Edits to a nanobody against a winged helix-turn-helix transcriptional regulator

The target is a winged helix-turn-helix transcriptional regulator from the Terrabacteria group, possibly a single domain of it: MVVEQFKALGDPVRWAIVRELQGGTRCACVLADVAQVSPTLLSHHLKVLREAGLITGVKRGRWIDYSLDTASSATLRTTLDTRVPVGR

The starting nanobody, numbered sequentially along its chain: EVQLVESGGGLVRAGGSLRLSCAASLRSPDLTVNVMGWFRQDPGKEREFVAAIIIAPGSTSYPDSVKGRFTISKDNARNAVYLQMNNLKPEDTAVYYCAVVAEEAGALDGDLYWGQGTQVTVSS

Predicted complex (target, then binder):
């Protein structure tokens, strides 16, 4: 788990997604805009982050809302959360 | 293609300090190191996370077992990372592995690379 989280954060796109989610829950459309990637590539990155236990998705009709996963994978991600800059 | 060289391990008494070093040699100009860190392992057990640094922002991460005692730092000019280990305890005894995630320009994902490991032994 932590090794997979370490690898998952080693991508600039996935790091940008995690940084955006530190500010709260976001839909896929917002994340696509932040990451500046195609829907297919975004789906890949979200899958990698979800499988590493860094994010969760909650289906809301045709939408999926993504959040940082606080439940099971906390050591690497939780430490990074304490470093959120002012103005978030 | 990344080669990692760890150094700085050894034998130290409890309460002592050691400083581990890990230098990454990049064999392609298109590779960028995005994350560096340290894991440790006893024989027959899974590797345990020790410290990580996200290179671009410099953000660091530690588990509770070492937080406040261990500090990871980077040297961007050398693609190197250091682990300062203070107030060492016998339970810190392990083989310490450097780990790196490096990504080629235009690649979908980076690759994870491991060092050969360096032994740290803390005696009572």
């Amino acid at each position: 788990m932590v090794v997979e989280q370490f690898k998952a954060l080693g991508d600039p796109v996935r790091w940008a997604i995690v940084r955006e989610l530190q500010g709260g829950t976001r839909c896929a459309c917002v994340l696509a805009d932040v990451a500046q990637v195609s829907p297919t590539l975004l789906s890949h990155h979200l899958k990698v982050l979800r499988e590493a236990g860094l994010i969760t998705g909650v289906k809301r009709g045709r939408w999926i809302d993504y959040s940082l996963d606080t439940a099971s994978s906390a050591t690497l991600r939780t430490t990074l959360d304490t470093r959120v800059p002012v103005g978030r | 293609e990344v080669q990692l060289v760890e150094s700085g391990g050894g034998l130290v008494r409890a309460g002592g300090s050691l400083r581990l070093s890990c230098a990454a040699s990049l064999r392609s100009p298109d590779l960028t190191v995005n994350v560096m860190g340290w894991f440790r392992q006893d024989p027959g057990k899974e590797r345990e996370f020790v410290a990580a640094i996200i290179i671009a922002p410099g953000s660091t991460s530690y588990p509770d077992s070492v937080k406040g005692r261990f500090t990871i730092s980077k040297d961007n000019a050398r693609n190197a990372v250091y682990l300062q280990m203070n107030n060492l305890k016998p339970e810190d005894t392990a083989v310490y592995y450097c780990a790196v995630v490096a990504e080629e320009a235009g690649a979908l994902d980076g690759d994870l690379y491991w060092g050969q490991g360096t032994q740290v032994t803390v005696s009572s």

All structures and outcomes here are computed, not measured, and real binding may differ.

Trial 1. The binder's Met36 (CDR1) was changed to Val and Ser61 (CDR2) to Tyr. Met36 had grazed the target's Phe6, while Ser61 had hydrogen-bonded to the backbone of target Thr75 and Leu76 and rested against Leu76 and Thr79. Predicted affinity held about level, and the starting design remained the incumbent. Val36 still only grazed Phe6, and Tyr61 gave up the hydrogen bonds to lie against target Trp15, Thr79 and Leu80. With other contacts also shifting, gains and losses may have cancelled.

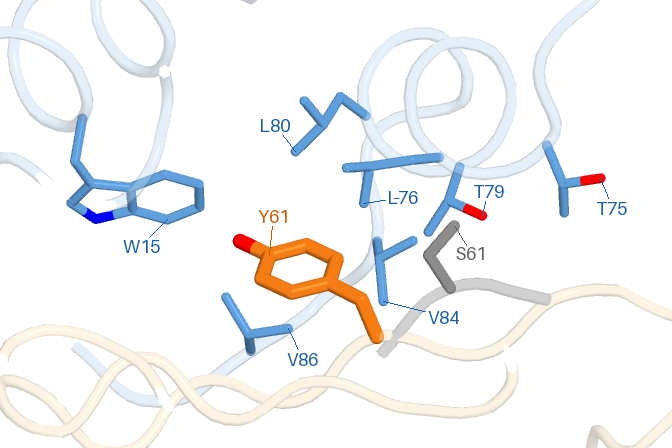
Ser61 to Tyr near target Trp15, Thr75, Leu76, Thr79 and Leu80, with the old side chain gray, the new one orange and target residues blue. Dashes in these pictures mark polar contacts in a single prediction; the description keeps to bonds found in a majority of the models.

Trial 2. In CDR3, Val101 became Leu and Leu108 became His. The valine had sat against the target's Phe6 and Gly10, the leucine against its Leu41 and His44. Predicted affinity fell sharply, and both edits were dropped. No reliable binding pose emerged. A longer side chain may have crowded the helix at Phe6, or histidine may have been too polar to replace leucine.

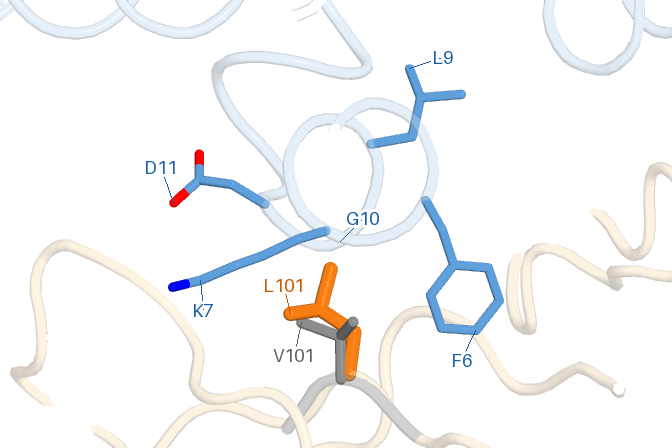
Val101 to Leu, overlaid on the incumbent's pose, near target Phe6 and Gly10.

Trial 3. Gly37 to Glu in CDR1 was paired with Glu103 to Ser in CDR3. Gly37 had lightly touched the target's Phe6, and Glu103 had lain near the like charge of its Asp11. The pair brought a large fall in predicted affinity and was discarded. The complex could not be placed with confidence. Removing a repulsion should ordinarily help, so suspicion fell on the charged side chain introduced beside Phe6.

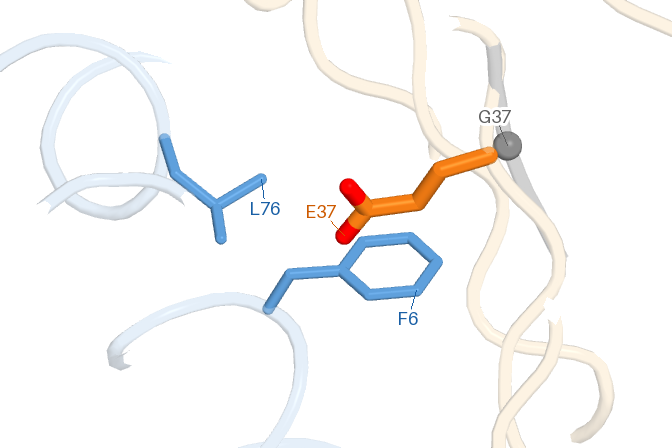
Gly37 to Glu, overlaid on the incumbent's pose, near target Phe6 and Leu76.

Trial 4. Ala99, a CDR3 residue in contact with the target's Phe6, was changed to Tyr. Predicted affinity fell, so the alanine stayed. The variant had no dependable pose. Aromatic rings often pair well, but here the small methyl group probably left room that Phe6 needed.

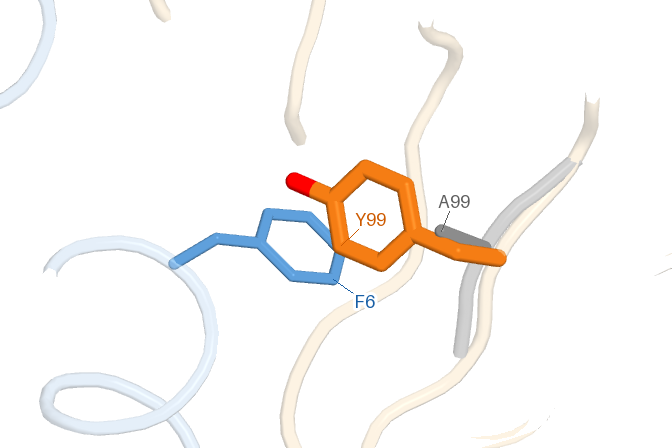
Ala99 to Tyr, overlaid on the incumbent's pose, beside target Phe6.

Trial 5. Ala99 went to Leu and its neighbor Val100 to Phe. The alanine had pressed against the target's Phe6, which the valine only brushed. A steep fall in predicted affinity left the incumbent in place. No convincing complex formed in the prediction. Both edits added bulk near Phe6, consistent with trial 4, though either could have been responsible.

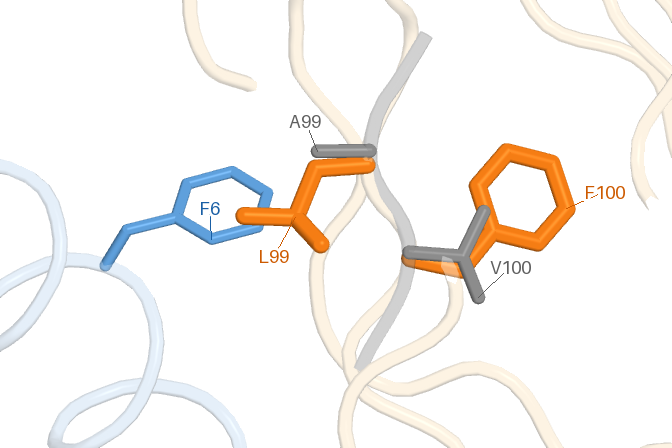
Ala99 to Leu and Val100 to Phe, overlaid on the incumbent's pose, beside target Phe6.

Trial 6. Val101, which met the target's Phe6 and Gly10, became Trp, and Leu108, which met its Leu41 and His44, became His. Predicted affinity fell heavily, and neither edit was kept. The pose was again uncertain. Tryptophan may have been too large to lie so close to the target's backbone, but His108 was shared with trial 2 and could explain both results.

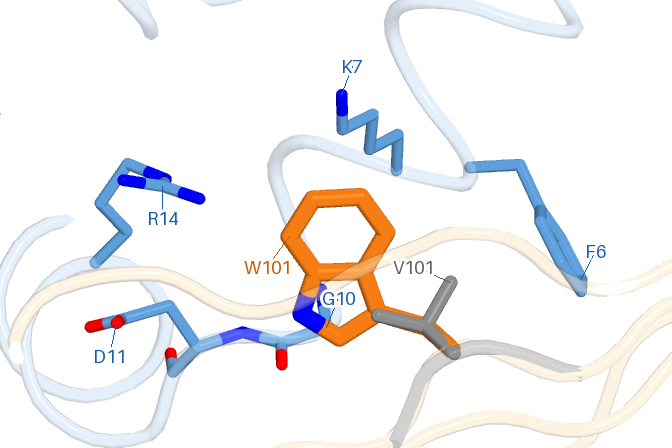
Val101 to Trp, overlaid on the incumbent's pose, near target Phe6, Lys7 and Gly10.

Trial 7. Glu103 was changed to Asp and Asp109 to Ser, both in CDR3. Each had sat near the target's acidic Asp11, but Asp109 also formed a salt bridge with target Arg14 and both hydrogen-bonded to and lay against His44. Predicted affinity fell, and the incumbent stood. No pose was trustworthy. Serine cannot form that salt bridge, whose loss plausibly outweighed any relief from repulsion, while Asp103 kept the negative charge.

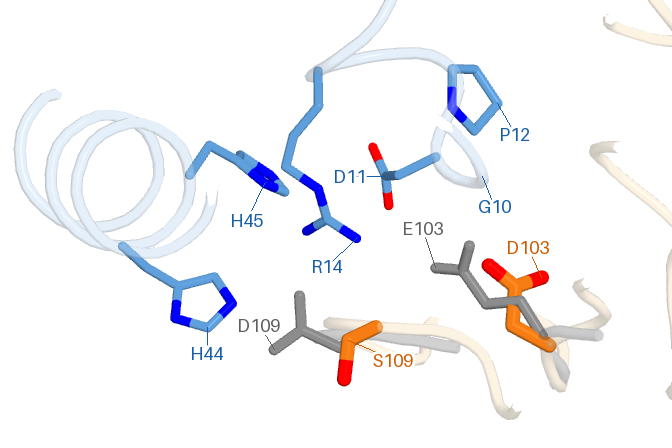
Asp109 to Ser and Glu103 to Asp near target Asp11, Arg14 and His44.

Trial 8. The edits were Gly37 to Thr and, in CDR2, Ala52 to Leu. Ala52 had rested on the target's Phe6, with Gly37 at the edge of contact. Predicted affinity fell a long way, and both were rejected. The prediction settled on no clear pose. These small residues probably helped shape a hollow for Phe6, which either replacement could have filled.

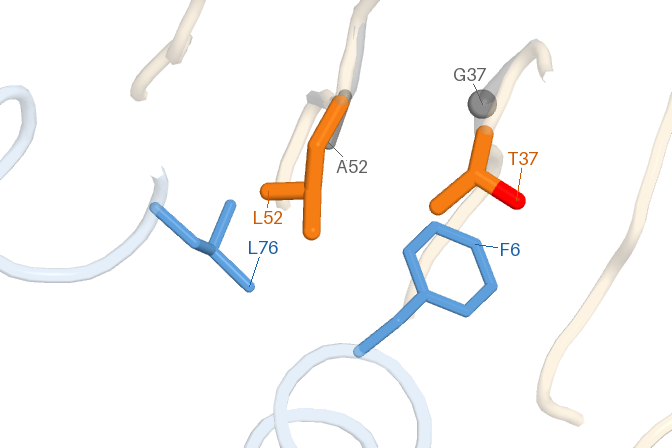
Ala52 to Leu and Gly37 to Thr, overlaid on the incumbent's pose, near target Phe6 and Leu76.

Trial 9. Gly110 in CDR3, in faint contact with the target's Lys7, was replaced by Tyr. This produced a large fall in predicted affinity, and the glycine was retained. There was no reliable pose, and so slight a contact did not explain the loss. The ring may have clashed, or the loop may have needed glycine's flexibility to position the adjacent Asp109.

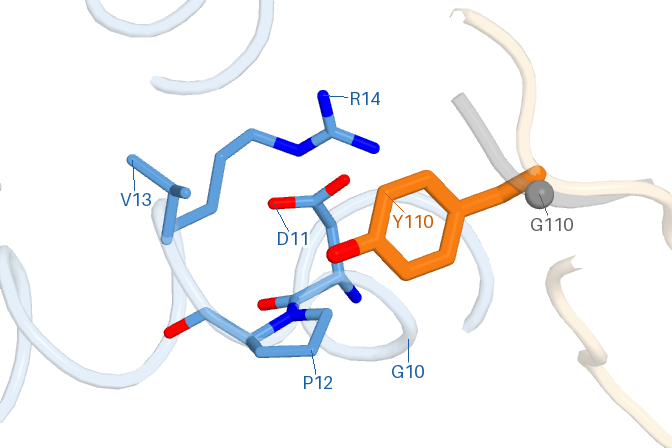
Gly110 to Tyr, overlaid on the incumbent's pose, near target Gly10, Asp11 and Arg14.

Trial 10. Ser59 in CDR2 was changed to Asp. The serine had only skimmed the target's Trp15 and Leu80. Predicted affinity rose, and the variant became the incumbent. Asp59 lay against Trp15, hydrogen-bonded to it and formed a salt bridge with target Arg19. The gain likely came from placing a carboxylate where both an indole NH and a positive side chain could reach it.

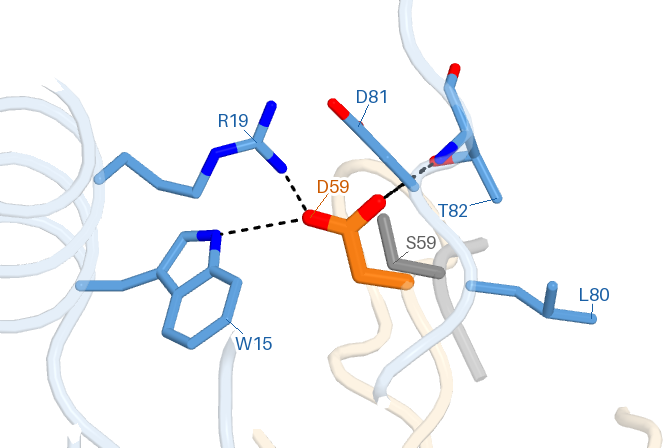
Ser59 to Asp near target Trp15, Arg19 and Leu80.

Trial 11. In CDR1, Val35 became Tyr and Gly37 became Asp. Val35 had covered the target's Phe6 and Gly10, while Gly37 just reached Phe6. Predicted affinity fell steeply, so the Asp59 design carried on unchanged. No credible pose was found. A bulky ring and a charge were both likely poor fits around Phe6. As in trials 3 and 8, the edit at Gly37 was not isolated.

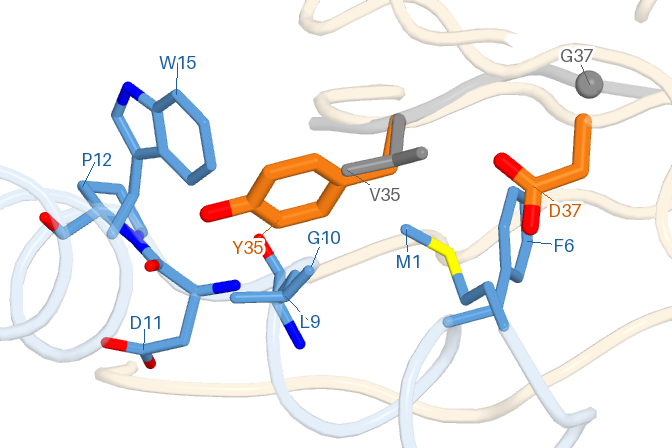
Val35 to Tyr and Gly37 to Asp, overlaid on the incumbent's pose, near target Phe6, Leu9 and Gly10.

Trial 12. Ala99 to Met was combined with Val101 to Phe. Both original residues had touched the target's Phe6, and Val101 also its Gly10. The fall in predicted affinity was large, and the pair was set aside. The binding arrangement could not be resolved. Since both replacements were hydrophobic, size or shape was the likelier problem.

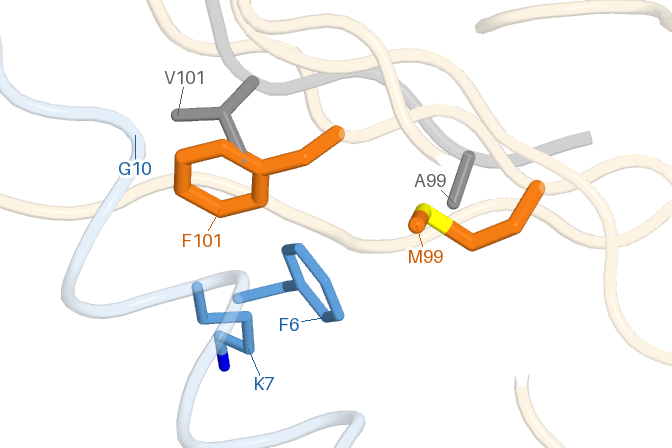
Val101 to Phe and Ala99 to Met near target Phe6, Lys7 and Gly10.

Trial 13. Val35, seated against the target's Phe6 and Gly10, was changed to Asp alone. Predicted affinity fell sharply, and the edit was not adopted. The variant lacked a dependable pose. Aspartate is close to valine in size, so the probable cost was burying a charge on a nonpolar surface.

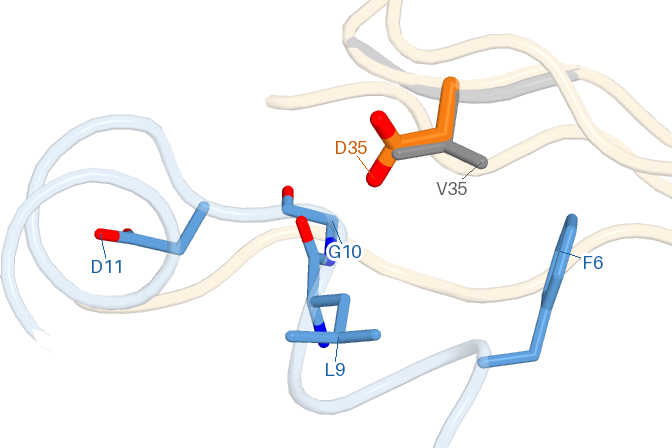
Val35 to Asp, overlaid on the incumbent's pose, near target Phe6, Leu9 and Gly10.

Trial 14. Pro29 in CDR1 went to Ser and Ile54 in CDR2 to Phe. Pro29 had made no lasting target contact, and Ile54 had leaned on the target's Trp15. Predicted affinity rose, and both edits joined Asp59 in the incumbent. Phe54 kept Trp15 and also reached target Leu9, while Ser29 stayed out of contact. Broader hydrophobic coverage was the likely source, although an effect of Ser29 on the loop could not be excluded.

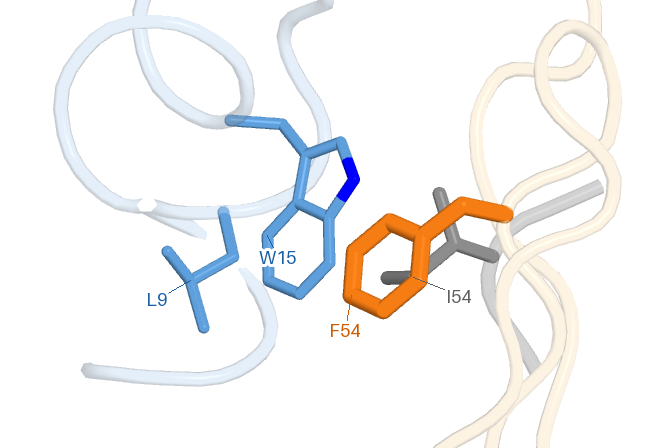
Ile54 to Phe beside target Leu9 and Trp15.

Trial 15. In CDR2, Pro57 became Arg and Asp59 became Asn. Pro57 had grazed the target's Trp15. Asp59 had hydrogen-bonded to Trp15 and, in this incumbent, formed salt bridges with target Arg19 and Arg83. Predicted affinity fell markedly, and the incumbent was kept. Asn59 still touched Trp15 but lost the hydrogen bond and salt bridges, while Arg57 brought a like charge near Arg19. Both edits probably worsened the match to this positive patch, despite a new contact between the binder's Phe49 and target Leu76.

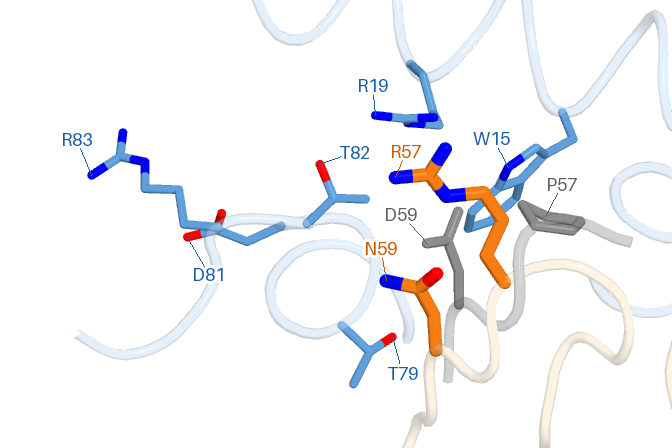
Asp59 to Asn and Pro57 to Arg near target Trp15, Arg19 and Arg83.

Trial 16. Phe54 was changed to Leu and Asp59 to Phe. Phe54 had spanned the target's Leu9 and Trp15, and Asp59 had engaged its Trp15, Arg19 and Arg83. A large fall in predicted affinity ruled out the pair. Leu54 held Trp15 but exchanged Leu9 for target Pro12. Phe59 lay against target Trp15, Arg19 and Thr82 without hydrogen bonds or salt bridges. Together with trial 15, this suggested that contact alone could not replace the carboxylate.

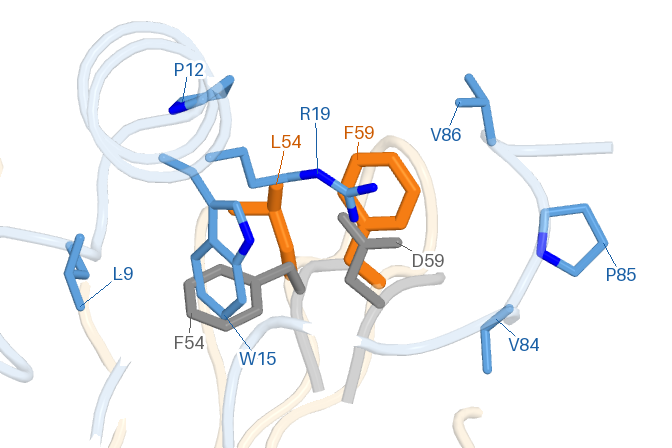
Asp59 to Phe and Phe54 to Leu near target Leu9, Pro12, Trp15 and Arg19.

Trial 17. Asn34 in CDR1 went to Tyr and Phe54 to Asn. Asn34 had hydrogen-bonded to the backbone of the target's Gly10 and touched Gly10 and Pro12, while Phe54 covered its Leu9 and Trp15. Predicted affinity fell far below the incumbent's, and both edits were abandoned. The pose shifted, with Tyr34 keeping only Pro12 and Asn54 only Trp15. Losing the backbone anchor, the hydrophobic cover or both probably unseated the binder.

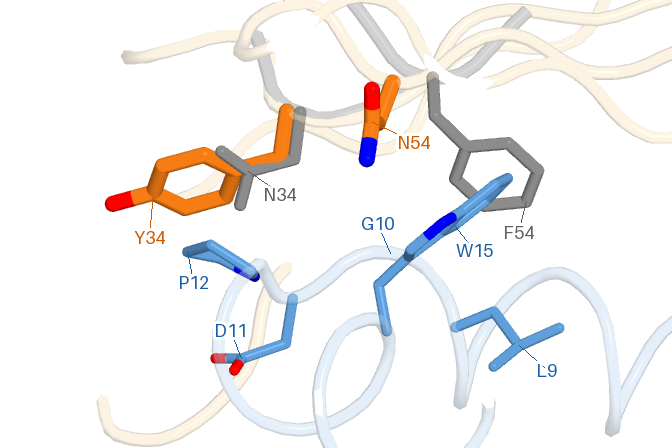
Asn34 to Tyr and Phe54 to Asn near target Leu9, Gly10, Pro12 and Trp15.

Trial 18. Leu108, which in this incumbent rested on the target's His44, was changed to Ile. Predicted affinity was essentially unchanged, and leucine was retained. Ile108 made the same contact, suggesting that this site accepted either branching pattern in a hydrophobic side chain of that size.

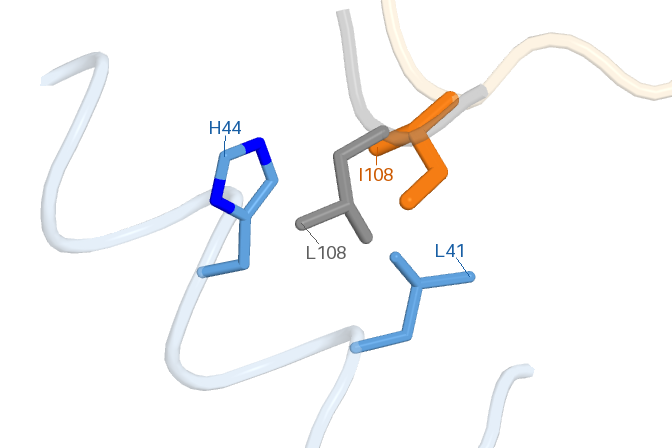
Leu108 to Ile near target Leu41 and His44.

Trial 19. Val35 became Leu and Glu103 became Arg. Val35 had lain against the target's Phe6 and Gly10, and Glu103 near its similarly charged Asp11. Predicted affinity rose, and both edits entered the incumbent. Leu35 kept valine's contacts and added target Leu9, while Arg103 found no steady partner. A modest nonpolar extension and the removal of a repulsion could each have helped.

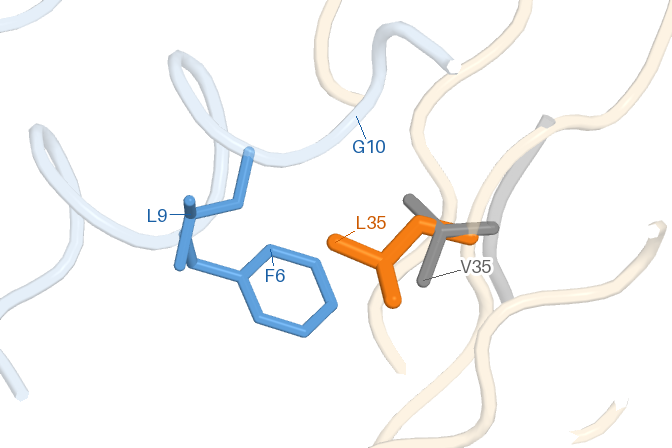
Val35 to Leu beside target Phe6, Leu9 and Gly10.

The best design carried Pro29 to Ser, Val35 to Leu, Ile54 to Phe, Ser59 to Asp and Glu103 to Arg. Its interface was confidently modelled, and its predicted affinity was far above that of the starting design.

Its sequence: EVQLVESGGGLVRAGGSLRLSCAASLRSSDLTVNLMGWFRQDPGKEREFVAAIFIAPGDTSYPDSVKGRFTISKDNARNAVYLQMNNLKPEDTAVYYCAVVAREAGALDGDLYWGQGTQVTVSS

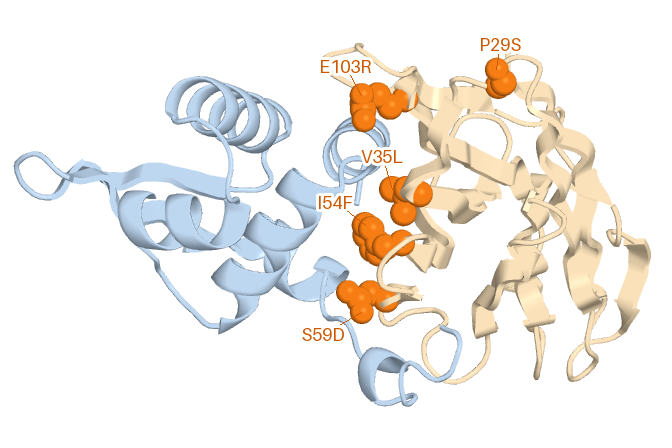
The whole final complex, with the target pale blue, the binder pale orange and side chains that differ from the start as orange spheres.

The predictions favored a close-fitting nonpolar pocket for the target's Phe6, lined by the binder's Leu35, Phe39, Ala52, Ala99, Val101 and Leu112, with framework Phe39 and Trp114 covering target Val3. They favored keeping Gly37, Ala52, Ala99 and Val101 small and retaining Gly110. Every variant enlarging one of these lost predicted affinity, though only Ala99 and Gly110 were tested singly. Added hydrophobic bulk was favored where it reached target Leu9: leucine at binder position 35 and phenylalanine at 54, which also covered target Trp15.

Around this core, the predictions favored Asn34 for the backbone of target Gly10, Asp59 for target Trp15 and Arg19, and Asp109 for target Arg14 and His44, with Leu or Ile at 108 against His44. They argued against charge or crowding beside Phe6, giving up either aspartate and, less directly, a positive residue near Arg19 or an unpaired acid near Asp11.